The starting design was an antibody Fv modelled against a glutaredoxin domain-containing protein from Oceanobacillus. It sat with CDR-H3 along a target strand, flanked by CDR-H2 and CDR-L1. All structures and binding outcomes here were predicted, with no measured affinities behind them.

Target sequence: MDNYDVIIYVSDNNQYCTKVVNLVKKYDVTYKIKNVTQNRDYMTEMQKKGVYGTPAMFVKGEKLSILGFQKERIHHTLRKVEN

Starting design: VH: QVQLVQSGAEVKKPGSSVKVSCKASGGTIRSYAISWVRQAPGQGLEWMGWIFLLEGKTNYAQKFQGRVIITADESSNTAYMELNSLKSEDTAVYYCAKLRKGAVDENGLLEPNPFNIWGQGTMVTVSS VL: DIVLTQTPLSLPVSLGDQASISCRSSQSLVYSDGDTLLHWYLQKPGQSPKLLIYKVSDRFSGVPDRFSGSGSGTDFTLKISRVEAEDLGVYFCSQTLQTTSITFGAGTKLELK

Predicted complex (target, then binder):
Amino acid sequence: MDNYDVIIYVSDNNQYCTKVVNLVKKYDVTYKIKNVTQNRDYMTEMQKKGVYGTPAMFVKGEKLSILGFQKERIHHTLRKVEN
Amino acid sequence: QVQLVQSGAEVKKPGSSVKVSCKASGGTIRSYAISWVRQAPGQGLEWMGWIFLLEGKTNYAQKFQGRVIITADESSNTAYMELNSLKSEDTAVYYCAKLRKGAVDENGLLEPNPFNIWGQGTMVTVSS
Amino acid sequence: DIVLTQTPLSLPVSLGDQASISCRSSQSLVYSDGDTLLHWYLQKPGQSPKLLIYKVSDRFSGVPDRFSGSGSGTDFTLKISRVEAEDLGVYFCSQTLQTTSITFGAGTKLELK
Repeated sequence: MDNYDVIIYVSDNNQYCTKVVNLVKKYDVTYKIKNVTQNRDYMTEMQKKGVYGTPAMFVKGEKLSILGFQKERIHHTLRKVEN
Repeated sequence: QVQLVQSGAEVKKPGSSVKVSCKASGGTIRSYAISWVRQAPGQGLEWMGWIFLLEGKTNYAQKFQGRVIITADESSNTAYMELNSLKSEDTAVYYCAKLRKGAVDENGLLEPNPFNIWGQGTMVTVSS
Repeated sequence: DIVLTQTPLSLPVSLGDQASISCRSSQSLVYSDGDTLLHWYLQKPGQSPKLLIYKVSDRFSGVPDRFSGSGSGTDFTLKISRVEAEDLGVYFCSQTLQTTSITFGAGTKLELK
């Protein structure tokens, strides 16, 4: 079930979550948004991956998550996945 | 680039069923929501439903609920639309179309995306 | 269901003309993320529809810049600055705000005078 190119963990009332999601929407990739404020299981899931803050972006084939709105890092990573 | 190639034209009698195939190349159908849209001769476009394998979900337009079955076979990279209890009003060109992105919003709903790739269409004629 | 009303239904033109096609929605098409989910397709004679413009004004890949989209809320416009022969066909607006009830306008046929 979890074979998306990109998983984005978000929380309510976080402008950087909105910025990350809007940036990801510009790429031709599959993604799933997991809101940790609205669903405690997503919070637990994110924390089991060693991440304790949002936005957190996990990309298929990449070992490290991208934390926060790292625009250039997101761009570079997603350009690789699009290809 | 993704391409969608559909099965050939069919002539059917009222009361029978038709199953149209839609084979993807240049990408895997698991990554996309695949919709079916029909167009009666000289008429506009009518959405019938979609399948989204990443979420294991199907959704049908209310008009076709109970008569349409949309499936997919990952091993052959092919989606199918079966329409049962055919009537003459079902005479149309049937298109498969790929949503631009296979994405799910924070409420677990398919992200609203346009259809960026369309199959060539399959003419289904229902006549006695 | 969201009703999309296109005007005109037929638009006769000469090559080189500017063309303008209207689509009106029965309700706002603004999604929770601020995007407006109104799209435009062209169906050339004998062909399947092709995406031209998505989210009101974004041109799909390979679409010439003579095509532009505008509008907000419930009123939307597709413009062609200089009509070419390859632009002839039927233009459909479509909404995907409700992925459980996707709808299309009735179409506008762009044809030579």

Numbering is sequential along each chain; H: and L: mark the binder's heavy and light chains, and target residues have no prefix. In CDR-H3, H:V104 formed backbone hydrogen bonds with Y31 and I33 and rested against Y4 and K32. H:A103 and H:E111 touched Y31, H:E106 touched I33, and H:K101 hydrogen-bonded to the backbone of K25 and Y27. In CDR-H2, H:F52, H:L54 and H:E55 gathered around Y4. Salt bridges joined H:E55 to K32 and L:D33 to K25. Each variant was made from and compared with the best design so far, called the template.

## Variant 1

H:S31N changed a CDR-H1 serine that grazed T30, and H:L54R replaced a leucine lying against N3, Y4 and T30. The variant was a poorer predicted binder. The pose shifted, H:N31 made no stable contact, and H:R54 only brushed N3. Lost leucine packing may have contributed, though the mutations were not separated.

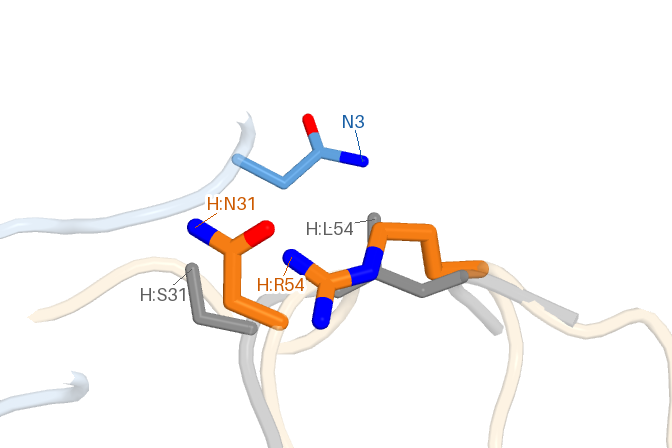
H:L54R and H:S31N with target N3, the old binder overlaid on the new pose, showing old side chains in gray, new ones in orange and target residues in blue. In every panel, a dashed line is a polar contact in that particular model; only those that persist from model to model count as bonds in the text.

## Variant 2

L:Y31G removed a CDR-L1 tyrosine that had no consistent target contact. This was expected to reduce affinity. The glycine also made none, but H:K101 traded its bonds to K25 and Y27 for contacts with D28 and V29, and H:F52 left Y4. The tyrosine may have supported neighbouring loops.

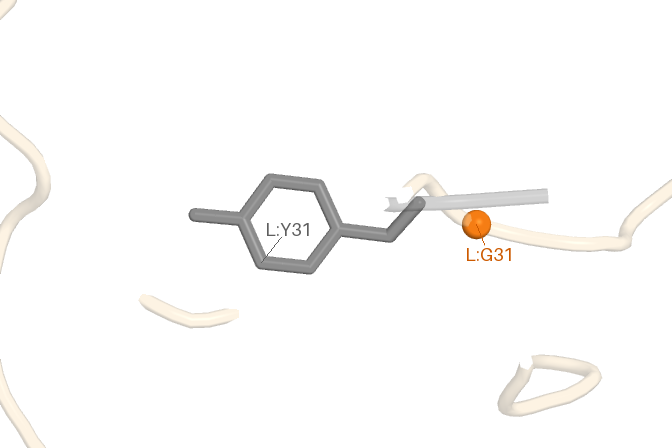
L:Y31G, with no target residue near enough to draw.

## Variant 3

H:V104E put a carboxylate in place of the valine beside Y4 and K32. The variant was far inferior by the score. No reliable complex emerged; a long, charged side chain probably suited this close packing poorly, despite the nearby lysine.

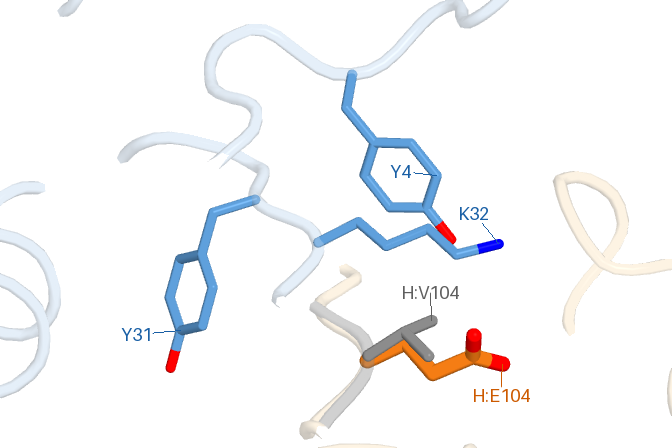
H:V104E with target Y4, Y31 and K32.

## Variant 4

H:R100K replaced an arginine that skimmed D28, and H:A103F enlarged the alanine touching Y31. The pair gave a better predicted binder and became the template.

In a shifted pose, H:K100 hydrogen-bonded to the backbone of K25 and Y27, and H:F103 reached both Y31 and I33. New salt bridges linked H:K98 to D28 and H:K101 to D5, and framework H:V2 met N83. H:F52 left Y4, H:L54 left T30, and H:E55 lost its salt bridge. Wider hydrophobic coverage and new charge pairs plausibly outweighed these losses, but neither mutation could be credited alone.

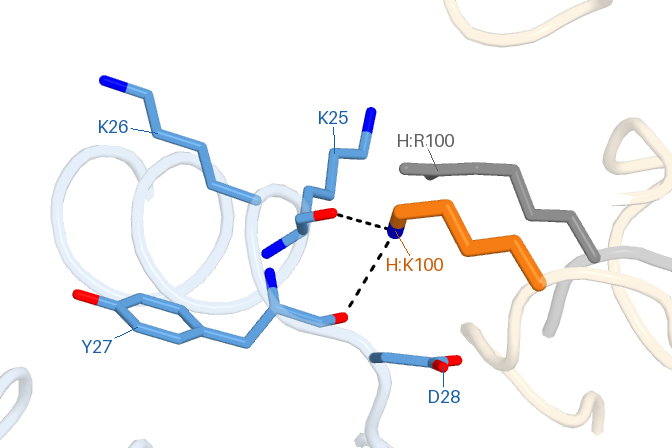
H:R100K with target K25, K26, Y27 and D28.

## Variant 5

H:L54F enlarged the leucine against N3 and Y4, and H:E106D shortened a glutamate now in slight contact with K32. Predicted binding was essentially unchanged, and the template was kept. H:F54 retained the same partners, and H:D106 formed a salt bridge with K32. That gain may have been offset by lost contacts of H:E55 with Y4, H:K101 with T30 and H:D105 with K32.

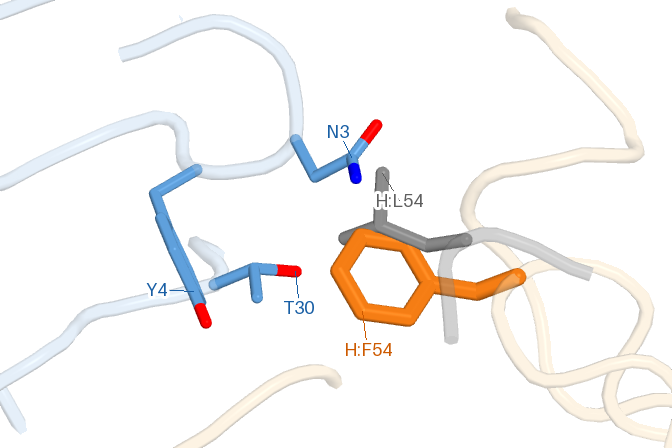
H:L54F with target N3, Y4 and T30.

## Variant 6

H:Y32D changed a CDR-H1 tyrosine that grazed N83, and H:F103L replaced the ring on Y31 and I33. Together they were expected to reduce affinity sharply. The binder could not be placed with confidence, so contacts did not show which mutation was responsible.

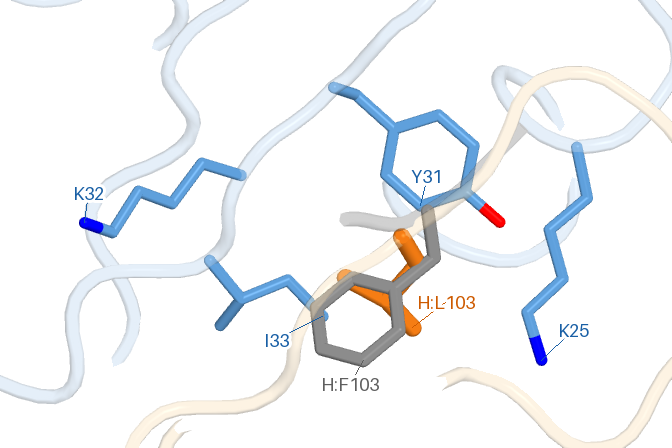
H:F103L with target K25, Y31, K32 and I33.

## Variant 7

H:V104L lengthened the valine that contacted Y4 and K32 and paired with the Y31 backbone. It was a much poorer predicted binder, with no dependable pose. Since leucine is also hydrophobic, the site probably selected for size and shape.

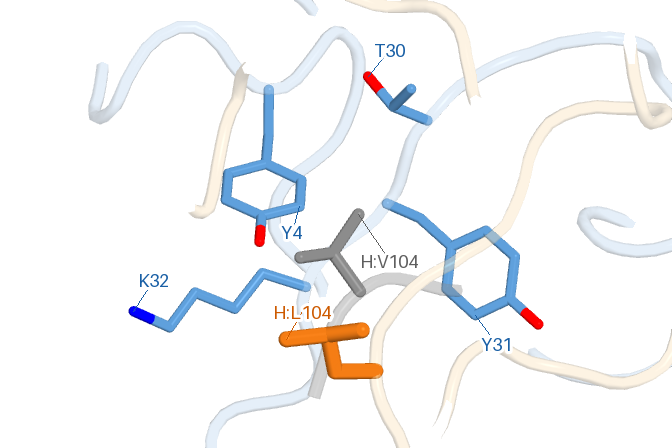
H:V104L with target Y4, T30, Y31 and K32.

## Variant 8

H:N116T replaced an asparagine near the end of CDR-H3 that hydrogen-bonded to D28. By the score, it was markedly inferior. Threonine made no lasting contact, and the H:D105 backbone bond to K32 also disappeared. The shorter side chain probably could not reach D28 as the amide had.

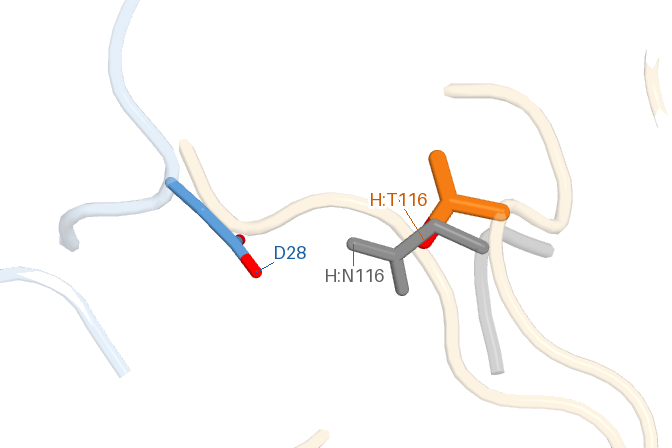
H:N116T with target D28.

## Variant 9

H:K101Y replaced the lysine that paired with D5 and contacted D28, V29, T30 and N83, while H:E111D shortened a glutamate that brushed Y31. The result was a far poorer predicted binder. Its placement was uncertain. Losing the lysine's charge and extensive contacts seemed the likelier cause, though this was not isolated.

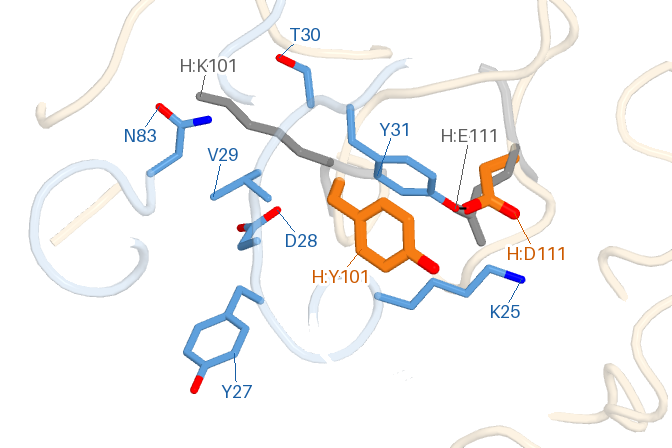
H:K101Y and H:E111D with target residues including D28, V29, T30, Y31 and N83.

## Variant 10

H:F103Y added a hydroxyl to the ring against Y31 and I33, and H:N116T again removed the amide bonded to D28. The combination was expected to reduce affinity greatly and yielded no trustworthy complex. Because H:N116T had been damaging alone, the tyrosine could not be judged.

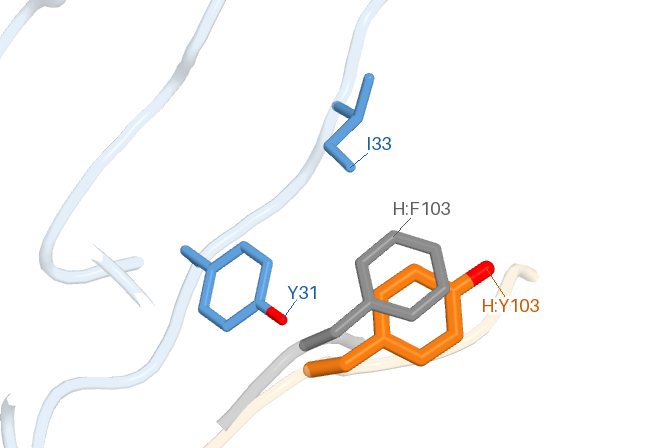
H:F103Y with target Y31 and I33.

## Variant 11

H:G102D altered a glycine whose backbone paired with V29 and Y31, and H:V104I added a carbon beside Y4 and K32. This variant was much inferior by the score, and its binding mode was unresolved. Either larger side chain may have crowded the closely paired backbones.

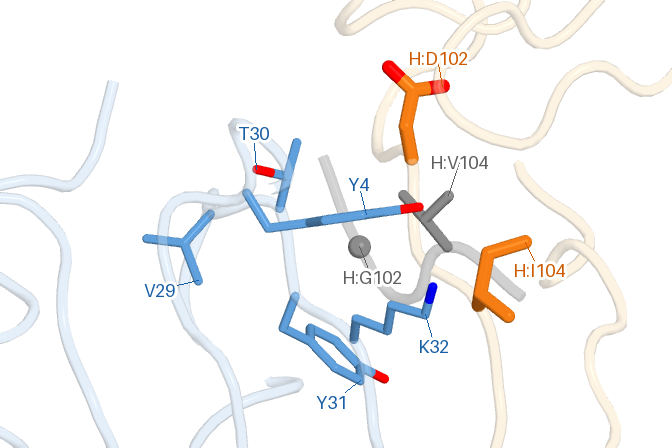
H:V104I and H:G102D with target Y4, V29, T30, Y31 and K32.

## Variant 12

H:F103V exchanged the ring on Y31 and I33 for a small, branched side chain. A much poorer predicted binder resulted, without a reliable pose. Valine may have been too short to cover both residues, or its branching next to the backbone may have fitted badly.

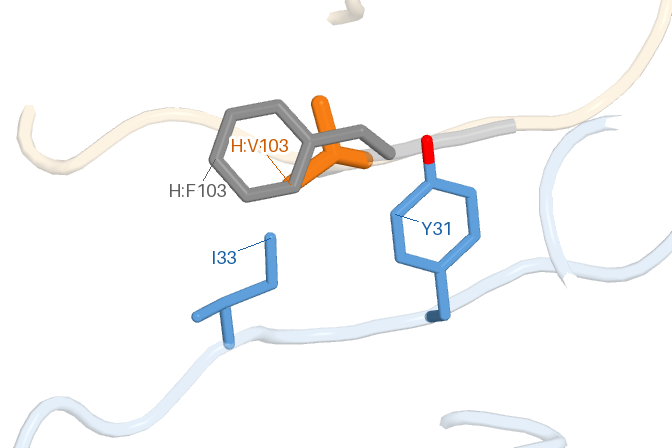
H:F103V with target Y31 and I33.

## Variant 13

H:G102R put a large cation at the glycine paired with V29 and Y31, and H:V104T introduced a hydroxyl beside Y4 and K32. By the score, the pair was far inferior. No convincing complex was obtained. Crowding by arginine, the polarity of threonine, or both could have been responsible.

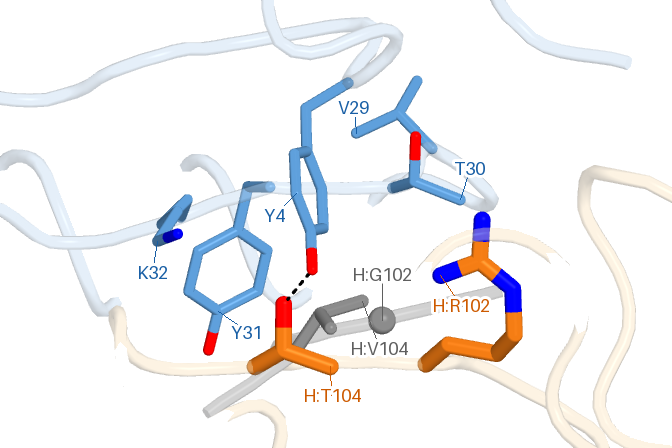
H:V104T and H:G102R with target Y4, V29, T30, Y31 and K32.

## Variant 14

H:V104E recurred on the current template, where valine still lay against Y4 and K32. It was again expected to reduce affinity strongly and left the pose undetermined. The poor fit of glutamate therefore seemed common to both templates.

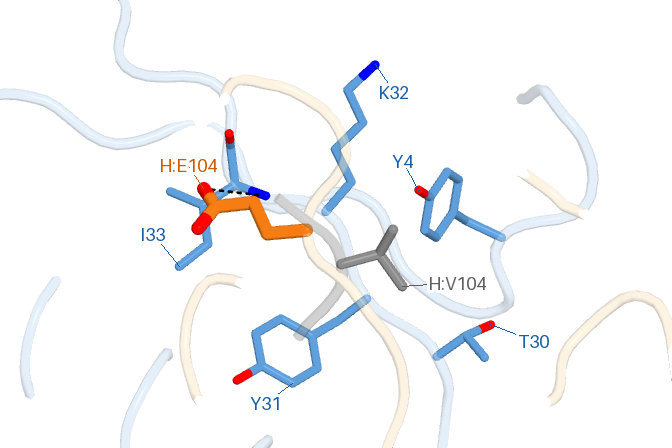
H:V104E with target Y4, T30, Y31, K32 and I33.

## Variant 15

H:K100D reversed the charge of the lysine bonded to the K25 and Y27 backbone, and H:G102A added a methyl to the glycine paired with V29 and Y31. The variant was a far poorer predicted binder and could not be positioned reliably. Aspartate cannot donate hydrogen bonds to backbone carbonyls, and even a methyl might have crowded the strand, but the effects were not separable.

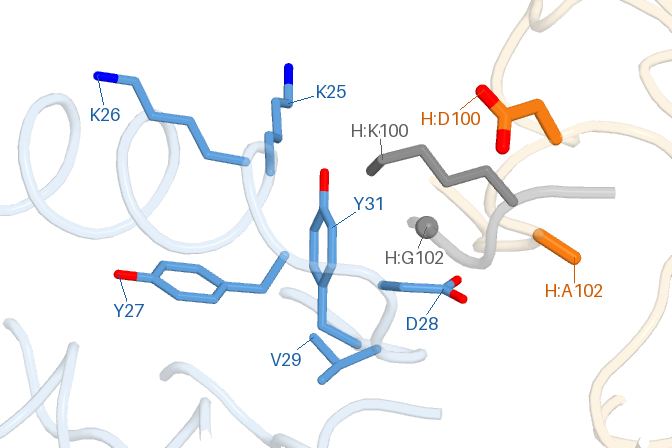
H:K100D and H:G102A with target K25, K26, Y27, D28, V29 and Y31.

## Variant 16

H:D105S neutralized an aspartate whose backbone bonded to K32, and H:I117Y replaced a CDR-H3 isoleucine with no regular target contact. The pair was expected to enhance affinity and was carried forward. H:S105 kept the backbone bond, H:Y117 lightly touched D28 and N83, and H:E106 gained a hydrogen bond to Y42. These peripheral additions may explain the gain, although each mutation's share was unknown.

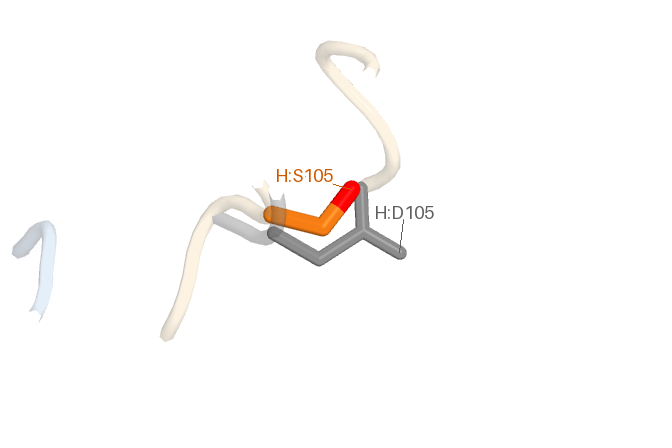
H:D105S, with no target residue near enough to draw.

## Variant 17

H:V104P placed proline at the valine that touched Y4 and K32 and bonded to the Y31 backbone. It proved far inferior by the score. Proline retained only the Y4 contact. H:G102 lost its bond to V29, H:F103 left I33 and H:Y32 left N83, although H:E111 gained a hydrogen bond to Y31. Lacking an amide hydrogen, proline probably disrupted the backbone pairing.

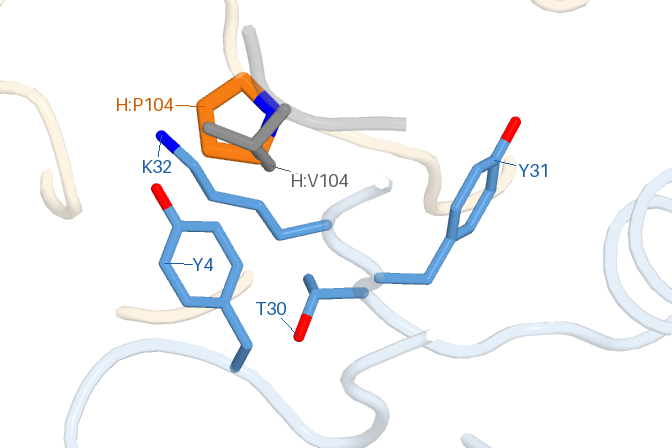
H:V104P with target Y4, T30, Y31 and K32.

## Variant 18

H:F103L, this time alone, replaced the ring against Y31 and I33. The variant was a better predicted binder and became the template. Leucine contacted Y31, K32 and I33, and H:E111 gained a hydrogen bond to Y31. A flexible aliphatic side chain apparently fitted this surface better than the ring. This pointed to H:Y32D as the liability in variant 6, although the templates differed.

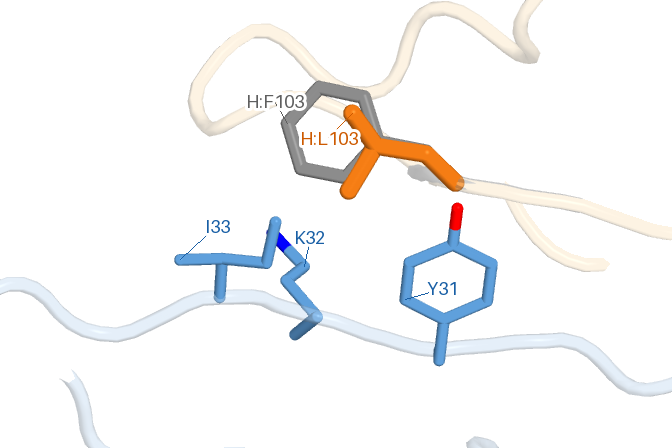
H:F103L with target Y31, K32 and I33.

## Final design

Variant 18 was the best design overall, carrying H:R100K, H:A103L, H:D105S and H:I117Y relative to the start. It was a far better predicted binder than the starting design, with a confidently modelled interface.

Final sequence: VH: QVQLVQSGAEVKKPGSSVKVSCKASGGTIRSYAISWVRQAPGQGLEWMGWIFLLEGKTNYAQKFQGRVIITADESSNTAYMELNSLKSEDTAVYYCAKLKKGLVSENGLLEPNPFNYWGQGTMVTVSS VL: DIVLTQTPLSLPVSLGDQASISCRSSQSLVYSDGDTLLHWYLQKPGQSPKLLIYKVSDRFSGVPDRFSGSGSGTDFTLKISRVEAEDLGVYFCSQTLQTTSITFGAGTKLELK

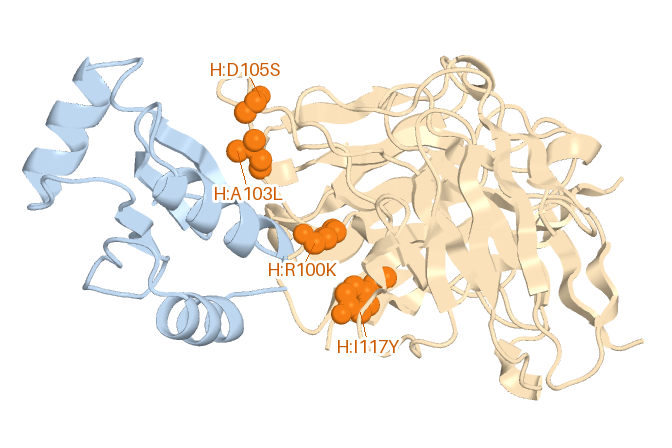
The final complex, with the target in pale blue, the binder in pale orange and side chains that differ from the start as orange spheres.

## What the predictions favored

The predictions favored a CDR-H3 paired backbone to backbone with target V29 and Y31, using glycine at H:102 and a compact valine at H:104 against Y4 and K32. Between them, H:103 suited a hydrophobic side chain long enough to cover Y31 and I33, with leucine preferred to phenylalanine.

Around this core, they favored lysines at H:98 and H:101 for D28 and D5, lysine at H:100 for the K25 and Y27 backbone, and asparagine at H:116 for D28. H:L54 and H:E55 at Y4, H:Y32 at N83, and the acidic L:D33 and L:D35 at K25 lined the rim.

The clearest changes to avoid were glutamate, leucine or proline at H:104, valine at H:103, threonine at H:116 and, less severely, glycine at L:31. Replacing H:G102 or H:K101, or placing aspartate at H:32 or H:100, was also disfavored, though only paired mutations supported this.